The starting design is a nanobody modelled against primosomal replication protein N from Alcaligenaceae, with its three CDR loops resting on the target's strands and nearby loops.

Target sequence: MNKVHLTAQVVECKPLRYTPAGIPVLELALAHESELIEGGRPRRVEMLVNAVVVGDLAGRLEREALGRSIRIEGFLAPTRKGSSRLRLHIQQAAIAREGDEGGPAGQPQV

Starting nanobody: EVQLLESGGGEVQPGGSLRLSCAASGFRLSLAMMSWYRQAPGKQREWVSTIRYFDETEYAESVKGRFTISRDNAKNTLYLQMSSLRAEDTAVYYCATSRARIYVPPHEIPMDYWGQGTLVTVKP

Co-folded model of the target and the binder:
Amino acid sequence: MNKVHLTAQVVECKPLRYTPAGIPVLELALAHESELIEGGRPRRVEMLVNAVVVGDLAGRLEREALGRSIRIEGFLAPTRKGSSRLRLHIQQAAIAREGDEGGPAGQPQV
Amino acid sequence: EVQLLESGGGEVQPGGSLRLSCAASGFRLSLAMMSWYRQAPGKQREWVSTIRYFDETEYAESVKGRFTISRDNAKNTLYLQMSSLRAEDTAVYYCATSRARIYVPPHEIPMDYWGQGTLVTVKP
Repeated sequence: MNKVHLTAQVVECKPLRYTPAGIPVLELALAHESELIEGGRPRRVEMLVNAVVVGDLAGRLEREALGRSIRIEGFLAPTRKGSSRLRLHIQQAAIAREGDEGGPAGQPQV
Repeated sequence: EVQLLESGGGEVQPGGSLRLSCAASGFRLSLAMMSWYRQAPGKQREWVSTIRYFDETEYAESVKGRFTISRDNAKNTLYLQMSSLRAEDTAVYYCATSRARIYVPPHEIPMDYWGQGTLVTVKP
């Protein structure tokens, strides 16, 4: 099993690129913040996630996702064979309603 | 409150080096894009360098190979290492950041927060 569920804000969305076969590829930077219970103790998690989308979903997210929160299902894979750096491969995403926007994600806010 | 405070400016001979620092507060620098700008007397403020998410760096042509942008996320501090300094590098240097979520060339990103600046003078 290699499955990730994540809610995150899209803080960067690179321009679509295409494989030689013409398949769209979208690279995203995601910002995540949450509080979780670990070992019976609260823990705050703040992180950037390097993400990629391949196929028709890439086109939709490129148009719609920047600055928005998205709920993600996907899997982790190395950035290249043998690398310890990971990338989240998004298989499904739902863009959150406007009321679900931002909080203290470590971005500059006033 | 977002605050940016530059330091490390001073006088230097041509060919010399300086390291500028920008202490950030009110946000986590690791989760932001950060830029350096400079303004020489009587000139418009110009973009110098940007560090993006995942430490991707970009430089103005006039400083490539001479300046290095970096950050120390544990100290919430941005740096600009300047070397091979020239008279034309004399300026007030500012660090800046933006709340805009836009993917454009770095000099086109609208900056919302600016430091007070630190003066770098390269002697003639």

Numbering runs sequentially along each chain, with no antibody scheme. Binder L31, Y53 and F54 cover a largely hydrophobic strand surface around target L48, while binder R28, R52 and E56 form salt bridges with target E46, E12 and K14, respectively. CDR3 reaches target P15 and L66, and several binder residues gather around P108 in the target's C-terminal tail.

All structures and outcomes here are computed, so each verdict reflects how a predicted interface is rated, with no experiment behind it. Each round mutates the parent, the best design so far.

## Round 1: L31P

L31P, in CDR1, underperforms the parent in silico. The leucine lies against target M47 and L48 and makes a backbone hydrogen bond to Q107, whereas the variant cannot be placed reliably. Proline lacks an amide hydrogen and restricts the backbone, which may disturb the loop.

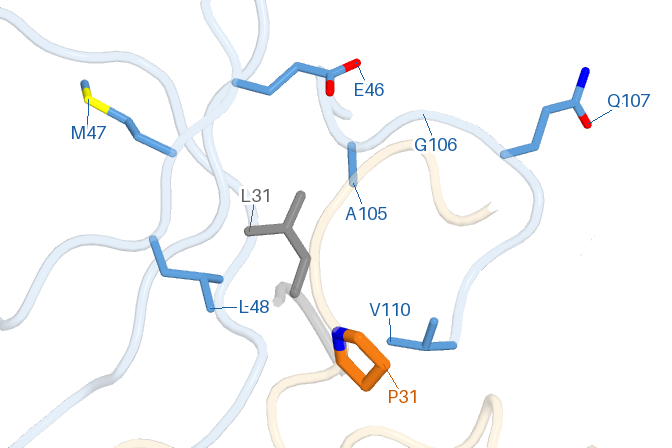
L31P near target M47, L48 and Q107, with the old side chain gray, the new one orange and target residues blue. Only one of the repeated predictions is pictured each time, with dashes for its possible hydrogen bonds; the text goes by what most predictions agree on, which may be fewer bonds.

## Round 2: R99K

The CDR3 mutation R99K comes out about level with the parent and is not kept. Arginine leans on target P108 and Q109, while lysine keeps the charge but finds no lasting partner. These particular tail contacts seem to contribute little.

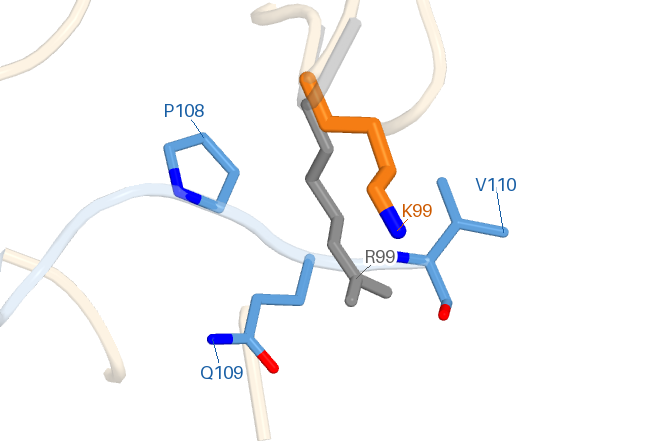
R99K beside target P108, Q109 and V110.

## Round 3: S98M + R101L

Together, S98M + R101L in CDR3 underperform in silico. In the parent, S98 grazes target P108 and R101 rests on target L66 and G67. Leucine might seem a good match for L66, but the predicted complex becomes uncertain, and neither mutation can be blamed alone.

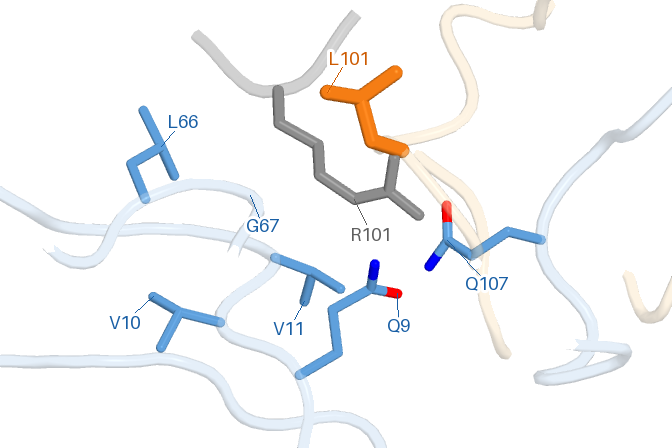
R101L laid onto the parent's pose, near target V11, L66 and G67.

## Round 4: Y53W + Y113I

The parent outperforms Y53W + Y113I in silico. Its Y53, in CDR2, covers target V11, E12, A29 and L48, and its Y113, in CDR3, meets target P108. The variant has no dependable placement. Crowding at the strands or loss of ring packing against the proline could be responsible.

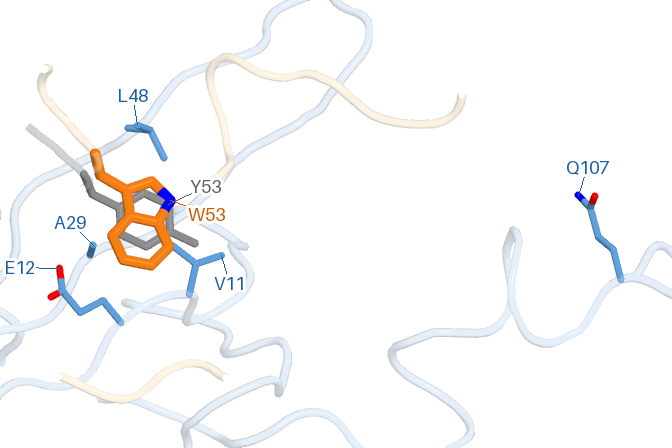
Y53W among target V11, E12, A29 and L48.

## Round 5: Y103W

Y103W enlarges a CDR3 aromatic and underperforms in silico. Tyrosine fits against target E12, K14 and P15, but with tryptophan the binding mode is unresolved. This partly charged edge may suit the smaller ring and its hydroxyl.

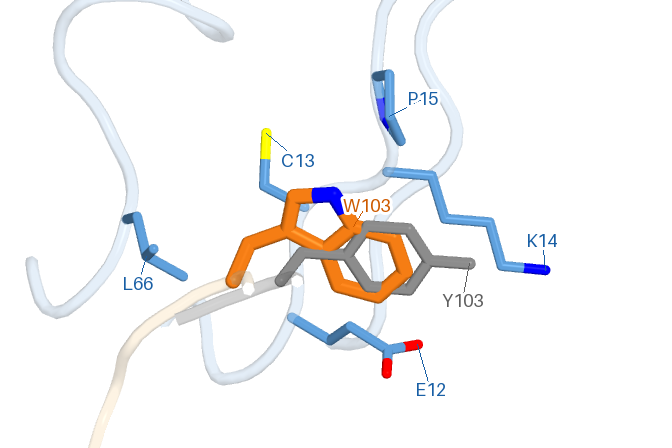
Y103W beside target E12, K14 and P15.

## Round 6: R99W

With R99W, the design underperforms in silico. The arginine's contacts with target P108 and Q109 give way to an uncertain arrangement. Since lysine is tolerated, this CDR3 position may prefer a flexible, charged side chain to a bulky ring.

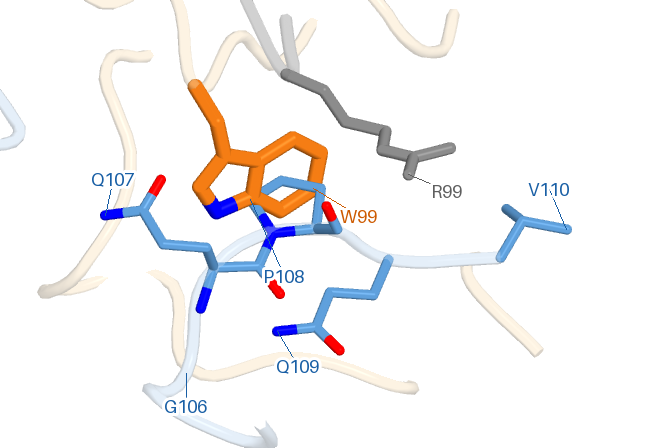
R99W laid onto the parent's pose, near target P108, Q109 and V110.

## Round 7: R101F

R101F, made alone in CDR3, underperforms in silico. Arginine lies along target L66 and G67, and the phenylalanine variant finds no convincing fit. Adding hydrophobic bulk near L66 apparently does not help from this position.

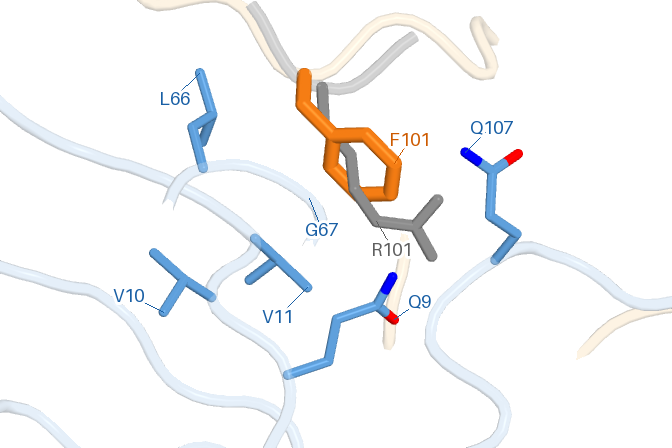
R101F near target V11, L66 and G67.

## Round 8: S98D + R101I

In silico, the CDR3 pair S98D + R101I underperforms the parent. It puts a charge where serine skims target P108 and a branched hydrophobe where arginine meets target L66 and G67. No trustworthy new contacts emerge. The result fits a dislike of hydrophobic residues at 101, though the aspartate could also be the cause.

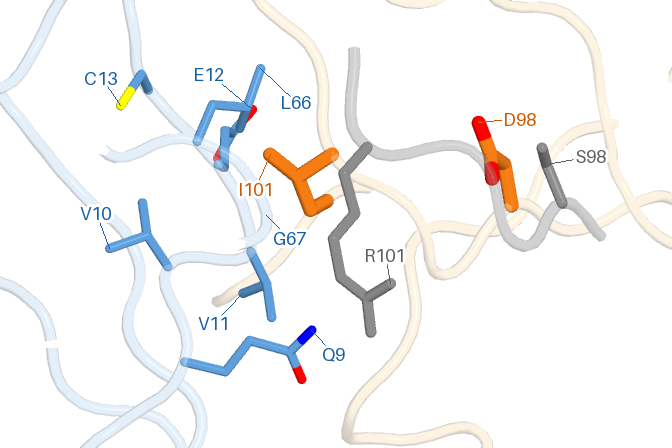
S98D + R101I near target V11, E12, L66 and G67.

## Round 9: T97V

T97V, at the base of CDR3, underperforms in silico. Threonine touches target P108, while the valine variant cannot be positioned with confidence. The side chains are similar in shape, so the lost hydroxyl may matter, perhaps in supporting the loop.

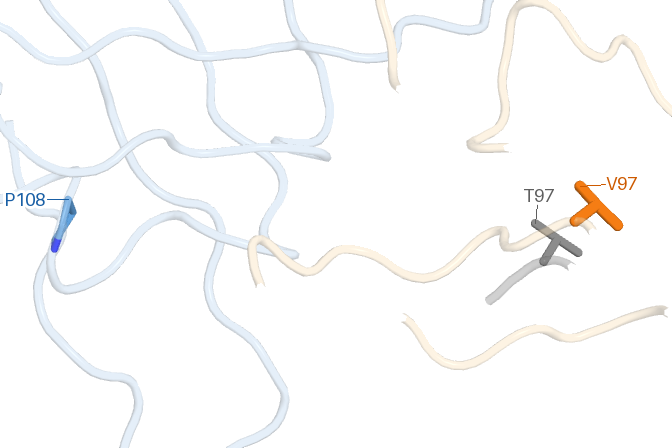
T97V beside target P108.

## Round 10: L31Y

The parent outperforms the CDR1 variant L31Y in silico. Leucine's fit on target M47 and L48 is replaced by a poorly defined complex. Tyrosine may be too long and rigid for this patch.

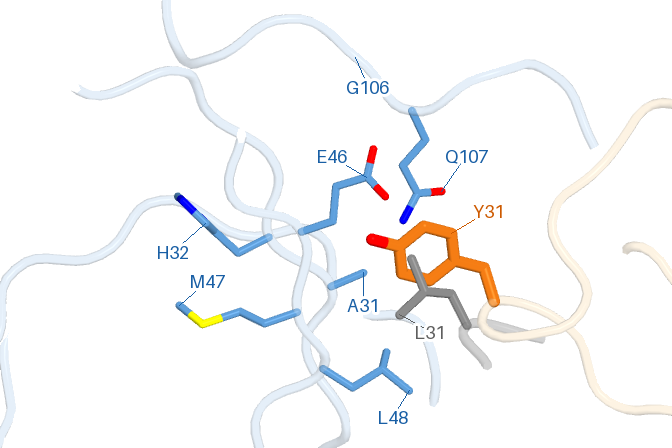
L31Y near target E46, M47, L48 and Q107.

## Round 11: S98A

S98A, in CDR3, outperforms the parent by a wide margin in silico and is carried forward. Little changes locally, as serine brushes target P108 and alanine brushes Q107 and P108. Elsewhere, binder S30 gains a hydrogen bond to target E46, and binder L31 adds packing against target A31 and E46.

The salt bridge from binder E56 to target K14 disappears, as does the packing of R101 on target L66 and of Y103 on target P15. Alanine's own contacts do not explain so large a gain. Removing the hydroxyl may let CDR3 settle differently and reseat the nanobody.

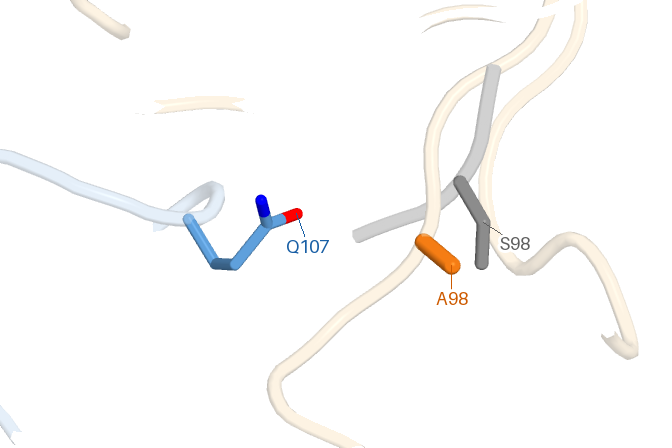
S98A beside target Q107.

## Round 12: T57I + I102R

T57I + I102R outperforms the new parent in silico, and both mutations are kept. Position 57, in CDR2, has no stable target contact before or after. In CDR3, I102 lies against target C13 and L66, whereas R102 reaches the target's helical E62, forming a salt bridge and hydrogen bonding to its backbone. That charge pairing is a plausible explanation, but neither mutation is tested alone.

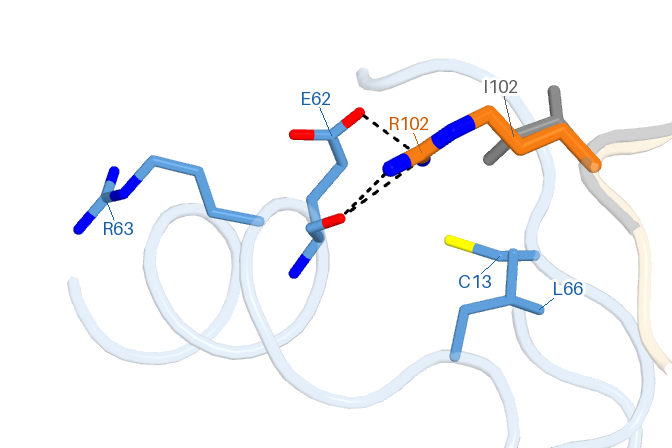
I102R near target C13, E62 and L66.

## Round 13: L31F

L31F underperforms heavily in silico. Leucine contacts target A31, E46, M47 and L48, and phenylalanine keeps these while adding E33 and G106. Nearby in CDR1, R28 gains a backbone hydrogen bond with target G106, but R28's packing and S30's hydrogen bond at target E46 are lost. The ring seems to buy its extra reach by disturbing its neighbours.

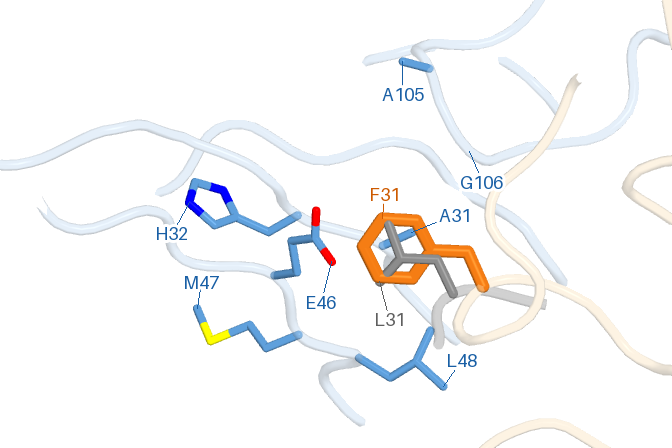
L31F among target A31, E46, M47, L48 and G106.

## Round 14: L31Y + Y53F

In silico, the parent far outperforms L31Y + Y53F. Binder Y31 retains target E46, M47 and L48 but trades A31 for the tail's A105 and G106, with a backbone hydrogen bond to Q107. Binder S30 again loses its bond to target E46. F53 keeps the tyrosine's partners, target V11, E12, A29 and L48. Earlier rounds make position 31 the likelier cause, though a cost from Y53F cannot be excluded.

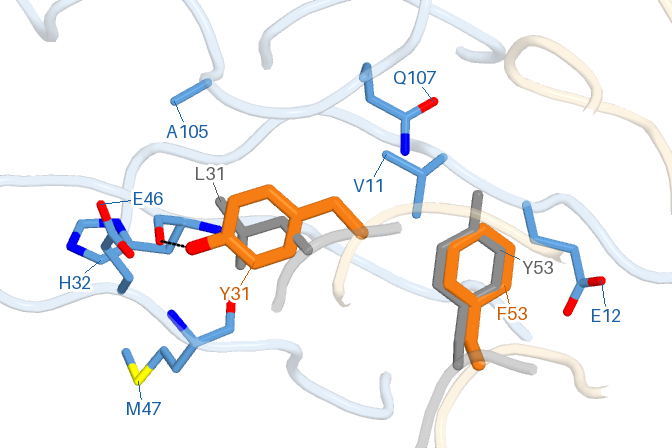
L31Y + Y53F near target V11, E12, E46, M47 and Q107.

## Round 15: R101N

R101N outperforms the parent in silico and is carried forward. In this parent, the CDR3 arginine makes a backbone-to-backbone hydrogen bond with target V11. Asparagine preserves it, extends the backbone pairing to C13 and hydrogen bonds to E12, although binder L31 loses touch with target A31. A short polar residue probably helps CDR3 lie along this strand, consistent with the poor showing of hydrophobic replacements on an earlier parent.

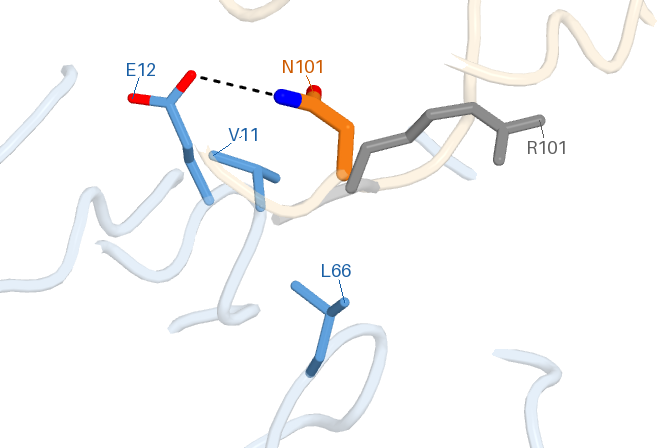
R101N near target V11, E12 and L66.

## Round 16: G26D

G26D, in CDR1, roughly ties with the parent, which stays unchanged. Glycine only skims target P108, and aspartate has no persistent partner. The position appears too peripheral for the added charge to matter.

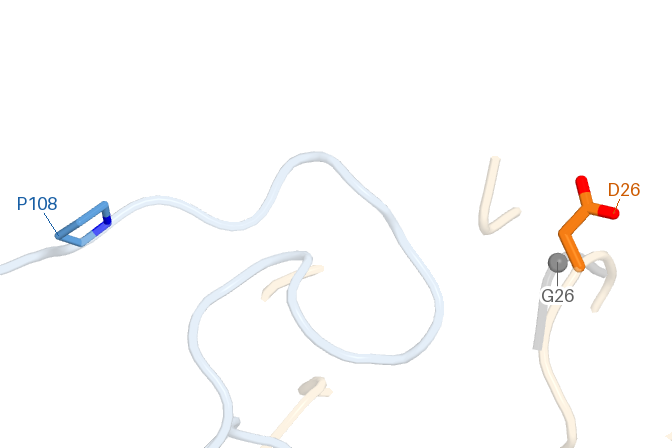
G26D near target P108.

## Round 17: R28H + L31S

The CDR1 combination R28H + L31S underperforms in silico. Histidine still lies against target E46, but a hydrogen bond replaces arginine's salt bridge. Leucine's packing on target E33, E46, M47 and L48 dwindles to serine's faint contact with A31, M47 and L48. Either loss could account for the result.

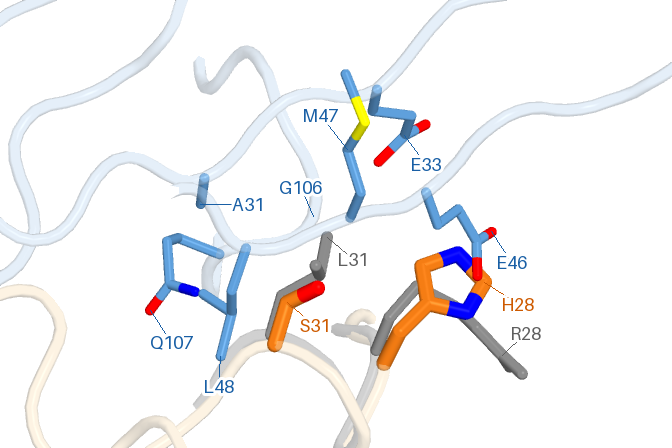
R28H + L31S near target E33, E46, M47 and L48.

## Round 18: F54T

With F54T in CDR2, the design underperforms by a large margin in silico. Phenylalanine spreads over target A29, L48, V49 and N50, whereas threonine scarcely reaches N50. The small polar side chain probably leaves this mostly hydrophobic surface uncovered.

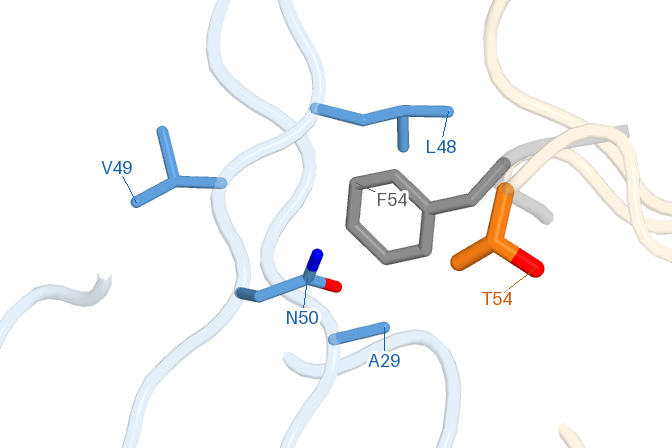
F54T beside target A29, L48, V49 and N50.

## The resulting design

The best design overall carries T57I + S98A + R101N + I102R. It far outperforms the start in silico, and its interface is predicted with confidence.

Final sequence: EVQLLESGGGEVQPGGSLRLSCAASGFRLSLAMMSWYRQAPGKQREWVSTIRYFDEIEYAESVKGRFTISRDNAKNTLYLQMSSLRAEDTAVYYCATARANRYVPPHEIPMDYWGQGTLVTVKP

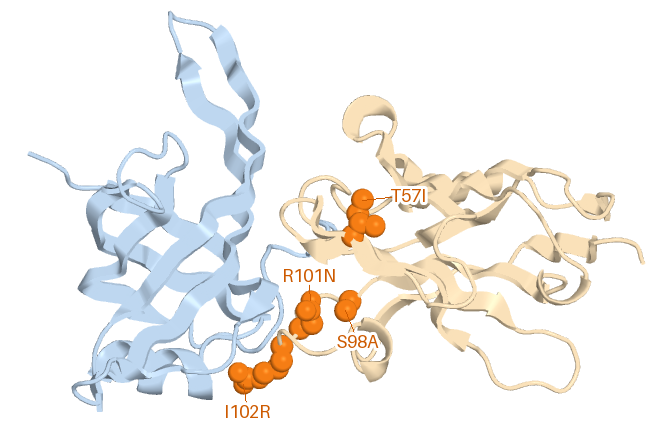
The whole final complex, with the target pale blue, the binder pale orange and the side chains that differ from the start as orange spheres.

The predictions favor a hydrophobic centre over target L48, with a medium-sized leucine at binder position 31 and aromatic rings at 53 and 54. Around it, binder arginines 28, 52 and 102 pair with target E46, E12 and E62, although their separate contributions are untested.

In CDR3, the predictions favor a small alanine at 98 and a short, polar asparagine at 101. The backbones of binder N101 and Y103 pair with the target strand spanning V11 to C13, while binder A100 nestles against target V11 and L66. Contacts with the target's tail from positions 26 and 99 seem dispensable.

The modelled results argue against proline or aromatics at binder position 31, tryptophan at 99 or 103, valine at 97 and hydrophobic bulk at 101. They also weigh strongly against trading the ring at 54 for a small polar side chain.